User: A phenylalanine on a helix of my target, an HTH LytTR-type domain-containing protein from Arcticibacterium luteifluviistationis, marks the site for this nanobody.

Target: MKILNQPKFLNQTEPSMISHLQASSNYTVLTMKNGKKLISAYHLKTFEILFSDEDFIRINRANLVNSSFIKRTVLSDHGIYIQLKNKEEILIPRRRKAMLQEKYPNLFTTSQTTL

Starting nanobody: QVQLQESGGGLVQPGGSLRLSCAASGLTPSTNGIGWFRQAPGKEREFVAMIMLGGGYTDYADSVKGRFTISRDNGKNTVYLQMDSLKPEDTAVYYCAANSGKIFDYTDPNEYDSWGQGTQVTVSS

Predicted starting complex, target first:
């Protein structure tokens, strides 16, 4: 299958090199696994569509995460969040928990802890 | 077509301040960001600060965080770099640059397609 209308600059960046993408105002910030940041005028939704065949998970409105960069999911008294391998934490909204648990059951495996 | 003109450089004592200006003309809707870079003699150009022209995003090199502030005129094509608490290691030619790419590494000078001519900043006692 050929992907039509793919942004030209994405051919220079392998999706596997990306740890996560974050919406920031009118821009999307791409954080690479080595910590470097790229910035894009494309909306986060564009990347969600472009990476639909890749192992990326839309955690919330502002965060699209490479599942290979997730260290664990943590339950706490204040909610559920994803801990990334670089120690960043991303909140799982209550309204998205059930869908994420159904679609990505491995995200909610036995490594959960209460903080 | 994009033209950039820096101004505001000069000689200043350690601990002093300068404000650099980058006057931009010929910007297109595809122009996304303006960055400041600096180059000391015998060194590579290094990232200092950047601002996205649509607003809402700025970033700084770790070496200047808390001392430098990038800003932009209200809807105008002038970008400023306020430099406070200047140190001798800030001595360099400062360049502003523009990017028109859809996705780019804003710290990499090779990602910028338009450059000003530079303005000298010298910090010495």
């Amino acid at each position: 299958m050929k992907i039509l209308n793919q942004p030209k600059f994405l051919n220079q960046t392998e999706p596997s090199m990306i740890s996560h993408l974050q919406a920031s105002s009118n821009y999307t910030v791409l954080t690479m696994k080595n910590g470097k940041k790229l910035i894009s005028a494309y909306h986060l939704k564009t990347f969600e569509i472009l990476f639909s065949d890749e192992d990326f998970i839309r955690i919330n409105r502002a965060n699209l995460v490479n599942s290979s960069f997730i260290k664990r999911t943590v339950l706490s008294d204040h909610g559920i969040y994803i801990q990334l391998k670089n120690k960043e934490e991303i909140l799982i909204p209550r309204r998205r928990k059930a869908m994420l648990q159904e679609k990505y059951p491995n995200l909610f495996t036995t490594s959960q802890t209460t903080l | 077509q994009v033209q950039l003109q820096e101004s505001g450089g000069g000689l200043v004592q350690p601990g002093g301040s300068l404000r650099l200006s980058c006057a931009a003309s010929g910007l297109t809707p595809s122009t996304n960001g303006i960055g400041w870079f600096r180059q000391a003699p015998g060194k590579e150009r290094e990232f200092v600060a950047m601002i996205m022209l649509g607003g809402g995003y700025t970033d700084y090199a770790d070496s200047v965080k808390g001392r430098f502030t990038i800003s932009r005129d209200n809807g105008k094509n002038t970008v400023y770099l306020q430099m406070d608490s200047l140190k001798p290691e800030d001595t360099a030619v400062y360049y502003c640059a523009a990017n028109s790419g859809k996705i780019f590494d804003y710290t990499d000078p090779n990602e910028y397609d338009s450059w000003g001519q530079g303005t000298q900043v010298t910090v010495s006692s």

Reply: That is target F9, numbering each chain sequentially rather than by antibody convention. All structures and outcomes here are computed, so experiments might disagree. Each variant is compared with the parent sequence, the best nanobody so far.

User: In the nanobody's CDR3, K102 touches target S40, A41 and Y42, while I103 sits against F9, L10, L38, S40, Y42 and F47. What's the outcome of K to R at position 102 with I to V at position 103?

Reply: No meaningful predicted shift, so the parent stays. Target A41 and L10 drop out of contact, but valine apparently preserves enough hydrophobic packing.

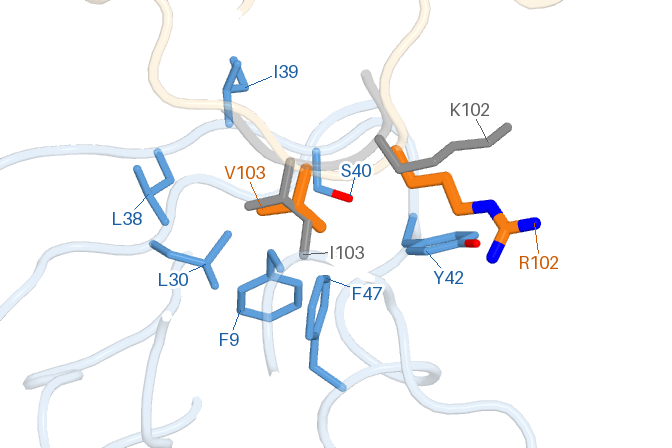
K to R at position 102 and I to V at position 103 (old gray, new orange), near target F9 and Y42 (blue). Throughout, dashed lines are the polar contacts of just the one model drawn; only those that persist from model to model count as bonds in the text.

User: Does I to K at position 103, in that same cluster, improve affinity?

Reply: No, predicted affinity drops sharply. No reliable pose emerges, probably because burying a charge among hydrophobic residues is costly.

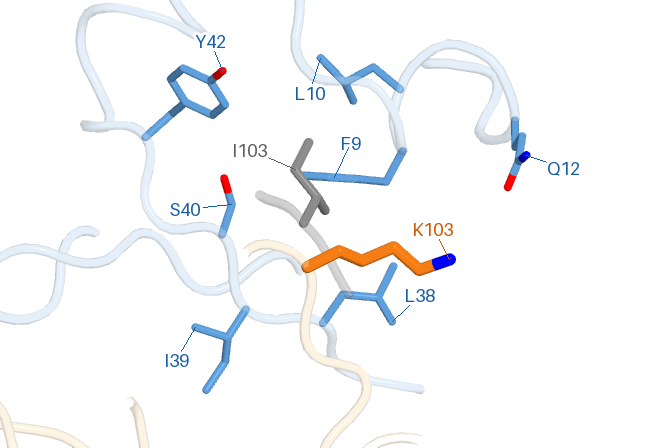
I to K at position 103, near target F9 and L38.

User: CDR3's G101 has no steady contact; D105 touches target L38 and salt-bridges K36. Any penalty from G to D at position 101 with D to Y at position 105?

Reply: None predicted, and no bonus either, so neither is kept. Y105 trades the salt bridge for packing against target M32, perhaps an even exchange.

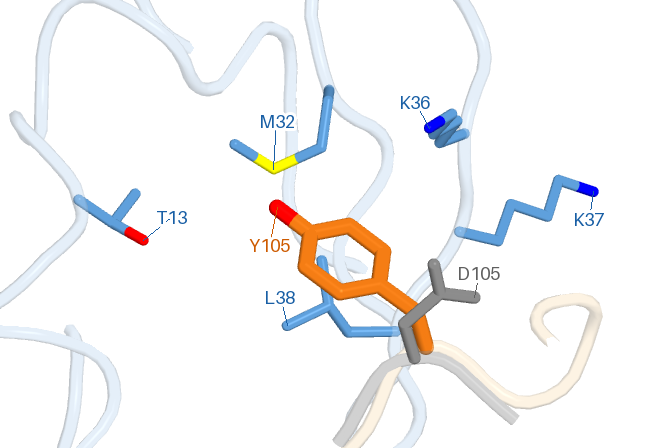
D to Y at position 105, near target M32 and K36.

User: What comes of pairing D to Y at position 105 with T to D at position 31, a CDR1 residue without steady contact?

Reply: A predicted improvement, and both join the parent sequence. Y105 again reaches target M32, D31 grazes target A41, and binder S30 gains a backbone hydrogen bond to target Y27. This variant alone cannot divide the credit.

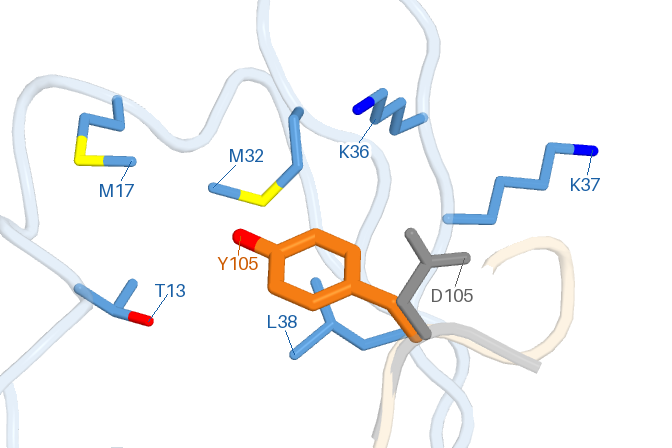
D to Y at position 105, near target M32 and L38.

User: CDR2's Y57 rests on target V29 and I39. Does Y to F at position 57 improve affinity?

Reply: No, modelled affinity drops. The ring adds target S24 and Y27, but S30's bond and I103's contact with target F47 disappear, which may outweigh that.

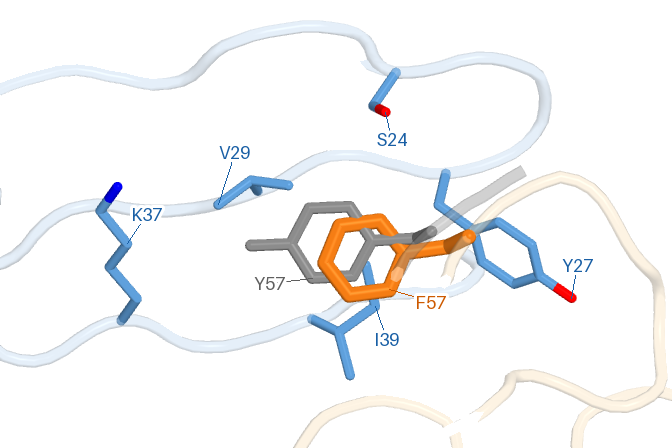
Y to F at position 57, near target V29 and I39.

User: CDR2's G54 hydrogen-bonds through its backbone to target Y27. Any penalty from G to L at position 54?

Reply: Yes, a large predicted one. That bond survives, but S30's is lost and leucine adds no packing. The loop may need glycine's flexibility.

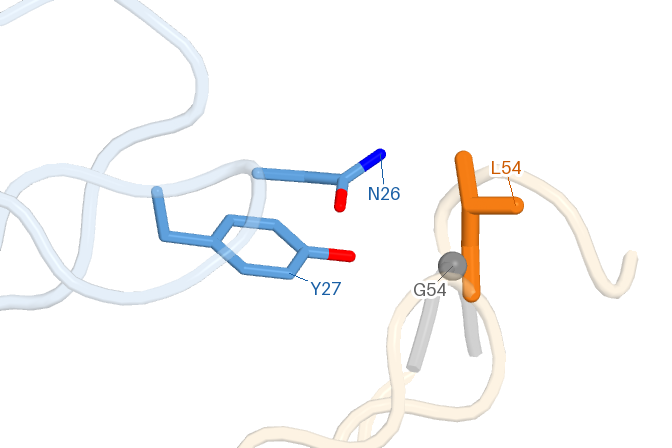
G to L at position 54, near target N26 and Y27.

User: K102 now touches target A41 and Y42, and I103 target F9, L38, S40 and F47. What follows from K to Q at position 102 with I to Y at position 103?

Reply: A reduction in predicted binding. Q102 loses target Y42, while Y103 gains target K8 but leaves L38 and F47. The ring may fit poorly, though either edit could be responsible.

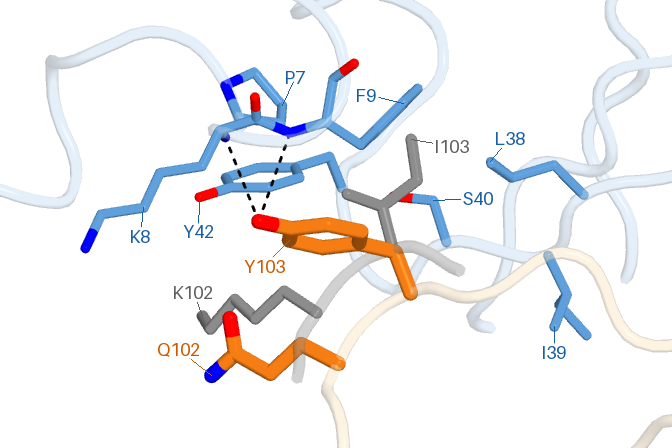
K to Q at position 102 and I to Y at position 103, near target F9 and Y42.

User: Does I to L at position 103 improve affinity at that spot?

Reply: No, computed affinity falls. Leucine keeps target F9, L38 and S40 but misses F47, suggesting that branching matters as well as hydrophobicity.

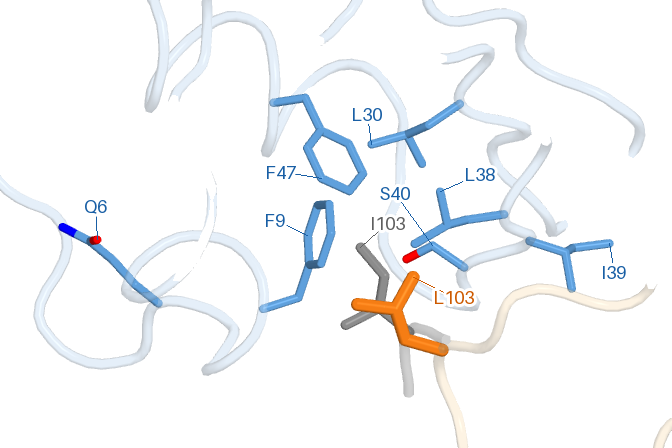
I to L at position 103, near target F9 and F47.

User: CDR2's L53 grazes target Y27. Any penalty from L to I at position 53 with I to F at position 103, in the hydrophobic cluster?

Reply: Yes, a heavy predicted penalty. The pose shifts, I53 has no steady contact, and F103 loses target L38 and F47 while gaining Y42. Ring bulk is a plausible but unisolated cause.

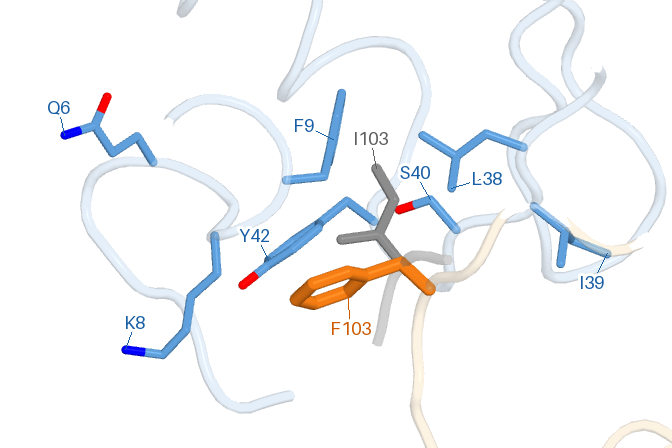
I to F at position 103, near target F9 and Y42.

User: What's the outcome of Y to I at position 57, replacing the ring over target V29 and I39?

Reply: A large predicted reduction. Isoleucine touches target S24, Y27 and I39 but loses V29, so a ring probably covers this strand surface better.

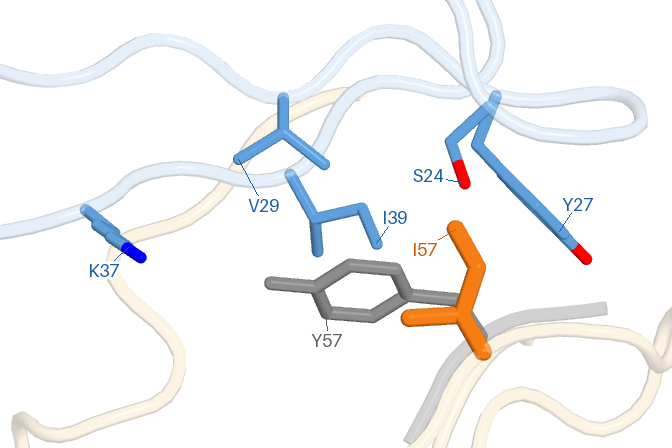
Y to I at position 57, near target V29 and I39.

User: G101 still lacks a steady partner. Does G to D at position 101 alone improve affinity?

Reply: Yes, predicted affinity improves, and the edit is kept. D101 meets target P7 and hydrogen-bonds to the K8 backbone, plausibly anchoring CDR3. The earlier neutral variant carrying it lacks only D31, so context appears to matter.

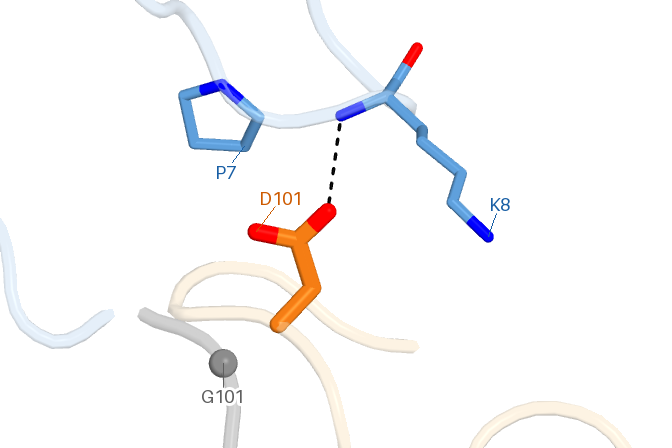
G to D at position 101, near target P7 and K8.

User: CDR2's M50 brushes target I39, and I103 now also reaches target P7, L10 and Y42. Any penalty from M to L at position 50 with I to S at position 103?

Reply: Yes, a predicted penalty. L50 keeps the light contact. Serine hydrogen-bonds to target S40 but sheds most of the hydrophobic packing, the likelier cause.

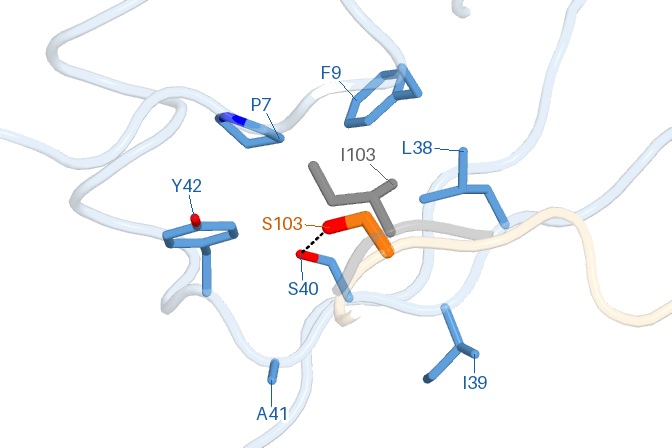
I to S at position 103, near target F9 and S40.

User: What results from M to V at position 50 with L to F at position 53, which skim target I39 and Y27 respectively?

Reply: A steep reduction in predicted binding. V50 loses contact, F53 still only skims, and D101 releases target P7 and K8. The local contacts don't explain so large a drop.

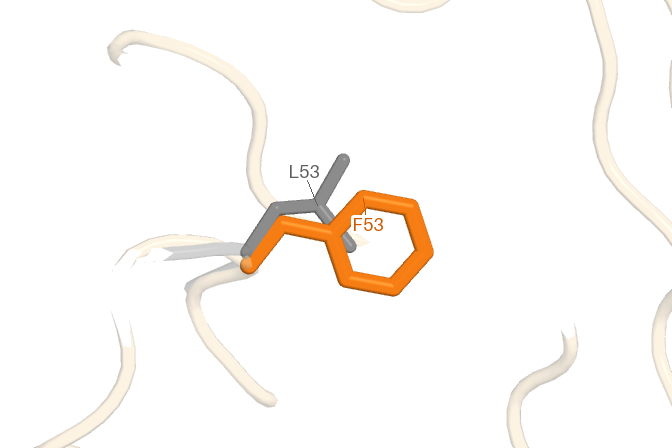
L to F at position 53, with no target residue close enough to draw.

User: CDR2's G55 lightly touches target S25 and Y27; Y105 lies against target M32, K36 and L38. Does G to F at position 55 with Y to F at position 105 improve affinity?

Reply: No, expected affinity falls greatly. F55 meets target N26 and Y27, but G54's backbone bond goes, and F105 loses target K36. CDR2 may be distorted, though either edit could contribute.

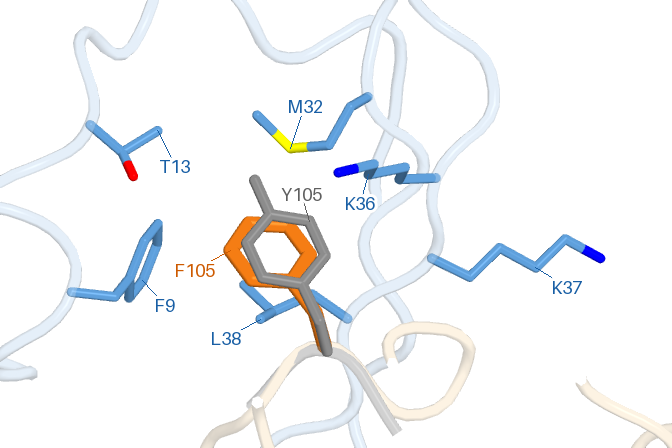
Y to F at position 105, near target M32 and K36.

User: Y57 covers target V29 and I39; K102 touches target A41 and Y42. Any penalty from Y to F at position 57 with K to I at position 102?

Reply: None; it's a predicted bonus, and both enter the parent sequence. F57 keeps the same partners, while I102 adds packing against target P7 and A41 and a backbone bond to S40. Isoleucine probably drives the gain, since F57 alone hurts an earlier parent.

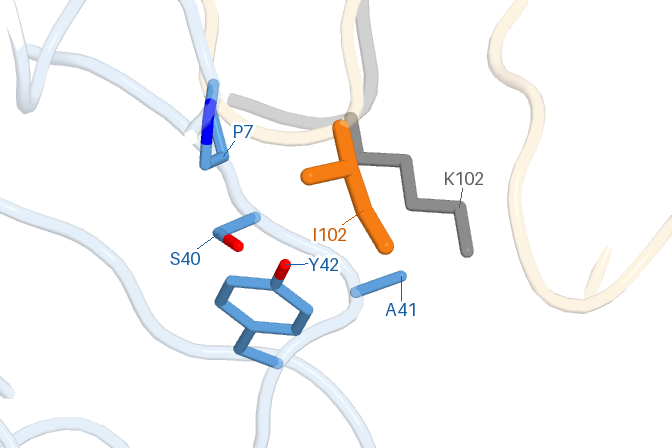
K to I at position 102, near target P7, A41 and Y42.

User: CDR2's M52 contacts target Y27 and I39, and CDR3's F104 rests on I39, pairing backbones with it. What's the outcome of M to F at position 52 with F to V at position 104?

Reply: A large predicted reduction, with no dependable pose. Packing around target I39 may be disrupted, but the edits cannot be separated.

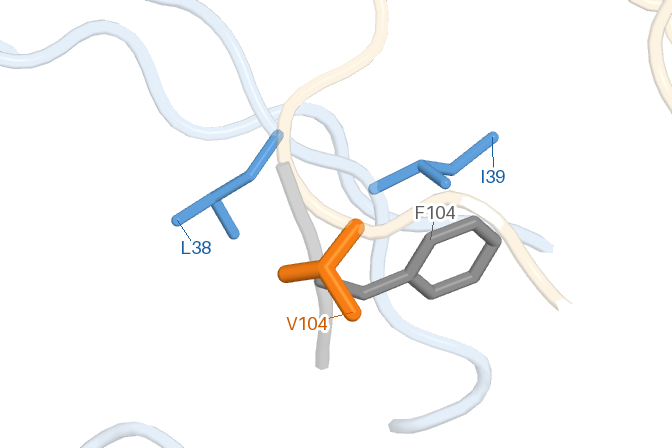
F to V at position 104, near target L38 and I39.

User: G54 bonds to target Y27, and CDR3's Y106 lies across target K37, L38 and I39. Does G to K at position 54 with Y to R at position 106 improve affinity?

Reply: No, predicted affinity plunges, and the pose is uncertain. Losing glycine or placing a positive charge beside target K37 could each contribute.

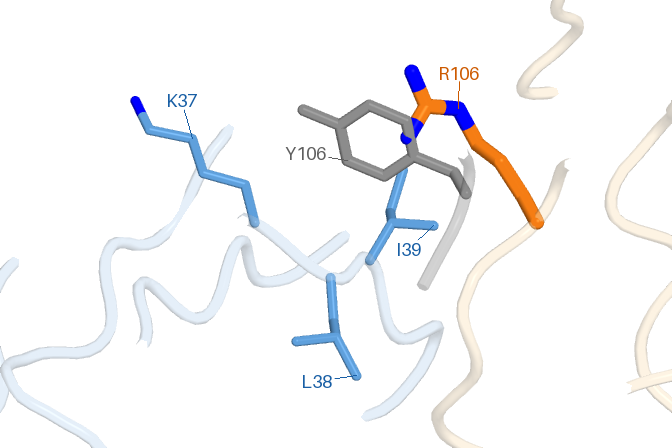
Y to R at position 106, near target K37 and I39.

User: Which design is best overall?

Reply: The one carrying D31, F57, D101, I102 and Y105. It is predicted to bind far better than the start, with a confidently modelled interface.

Final sequence: QVQLQESGGGLVQPGGSLRLSCAASGLTPSDNGIGWFRQAPGKEREFVAMIMLGGGFTDYADSVKGRFTISRDNGKNTVYLQMDSLKPEDTAVYYCAANSDIIFYYTDPNEYDSWGQGTQVTVSS

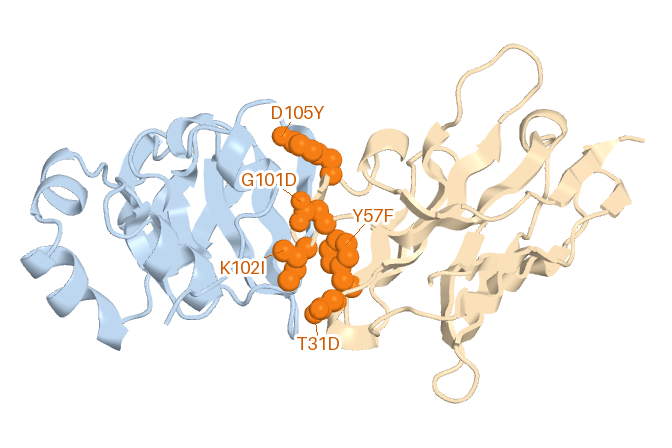
The final complex, target pale blue and binder pale orange, with side chains that differ from the start as orange spheres.

User: What does this target want from a binder?

Reply: The predictions favor a largely hydrophobic CDR3 centered on I103, nestled among target F9, L10, L30, L38 and F47. Valine, also beta-branched, appears tolerated, whereas variants with leucine, rings, serine or lysine there fare worse. Alongside, they favor D101 bonding to the target K8 backbone, I102 against target P7, A41 and Y42, and aromatics at 104 to 106 along the target strand from K36 to I39.

In CDR2, they favor M52 and an aromatic at 57 over target I39, with glycine at 54 beside target Y27. They argue against bulk at 54 and, less certainly because those edits come paired, against changing binder M50, L53 or G55, however light their contacts.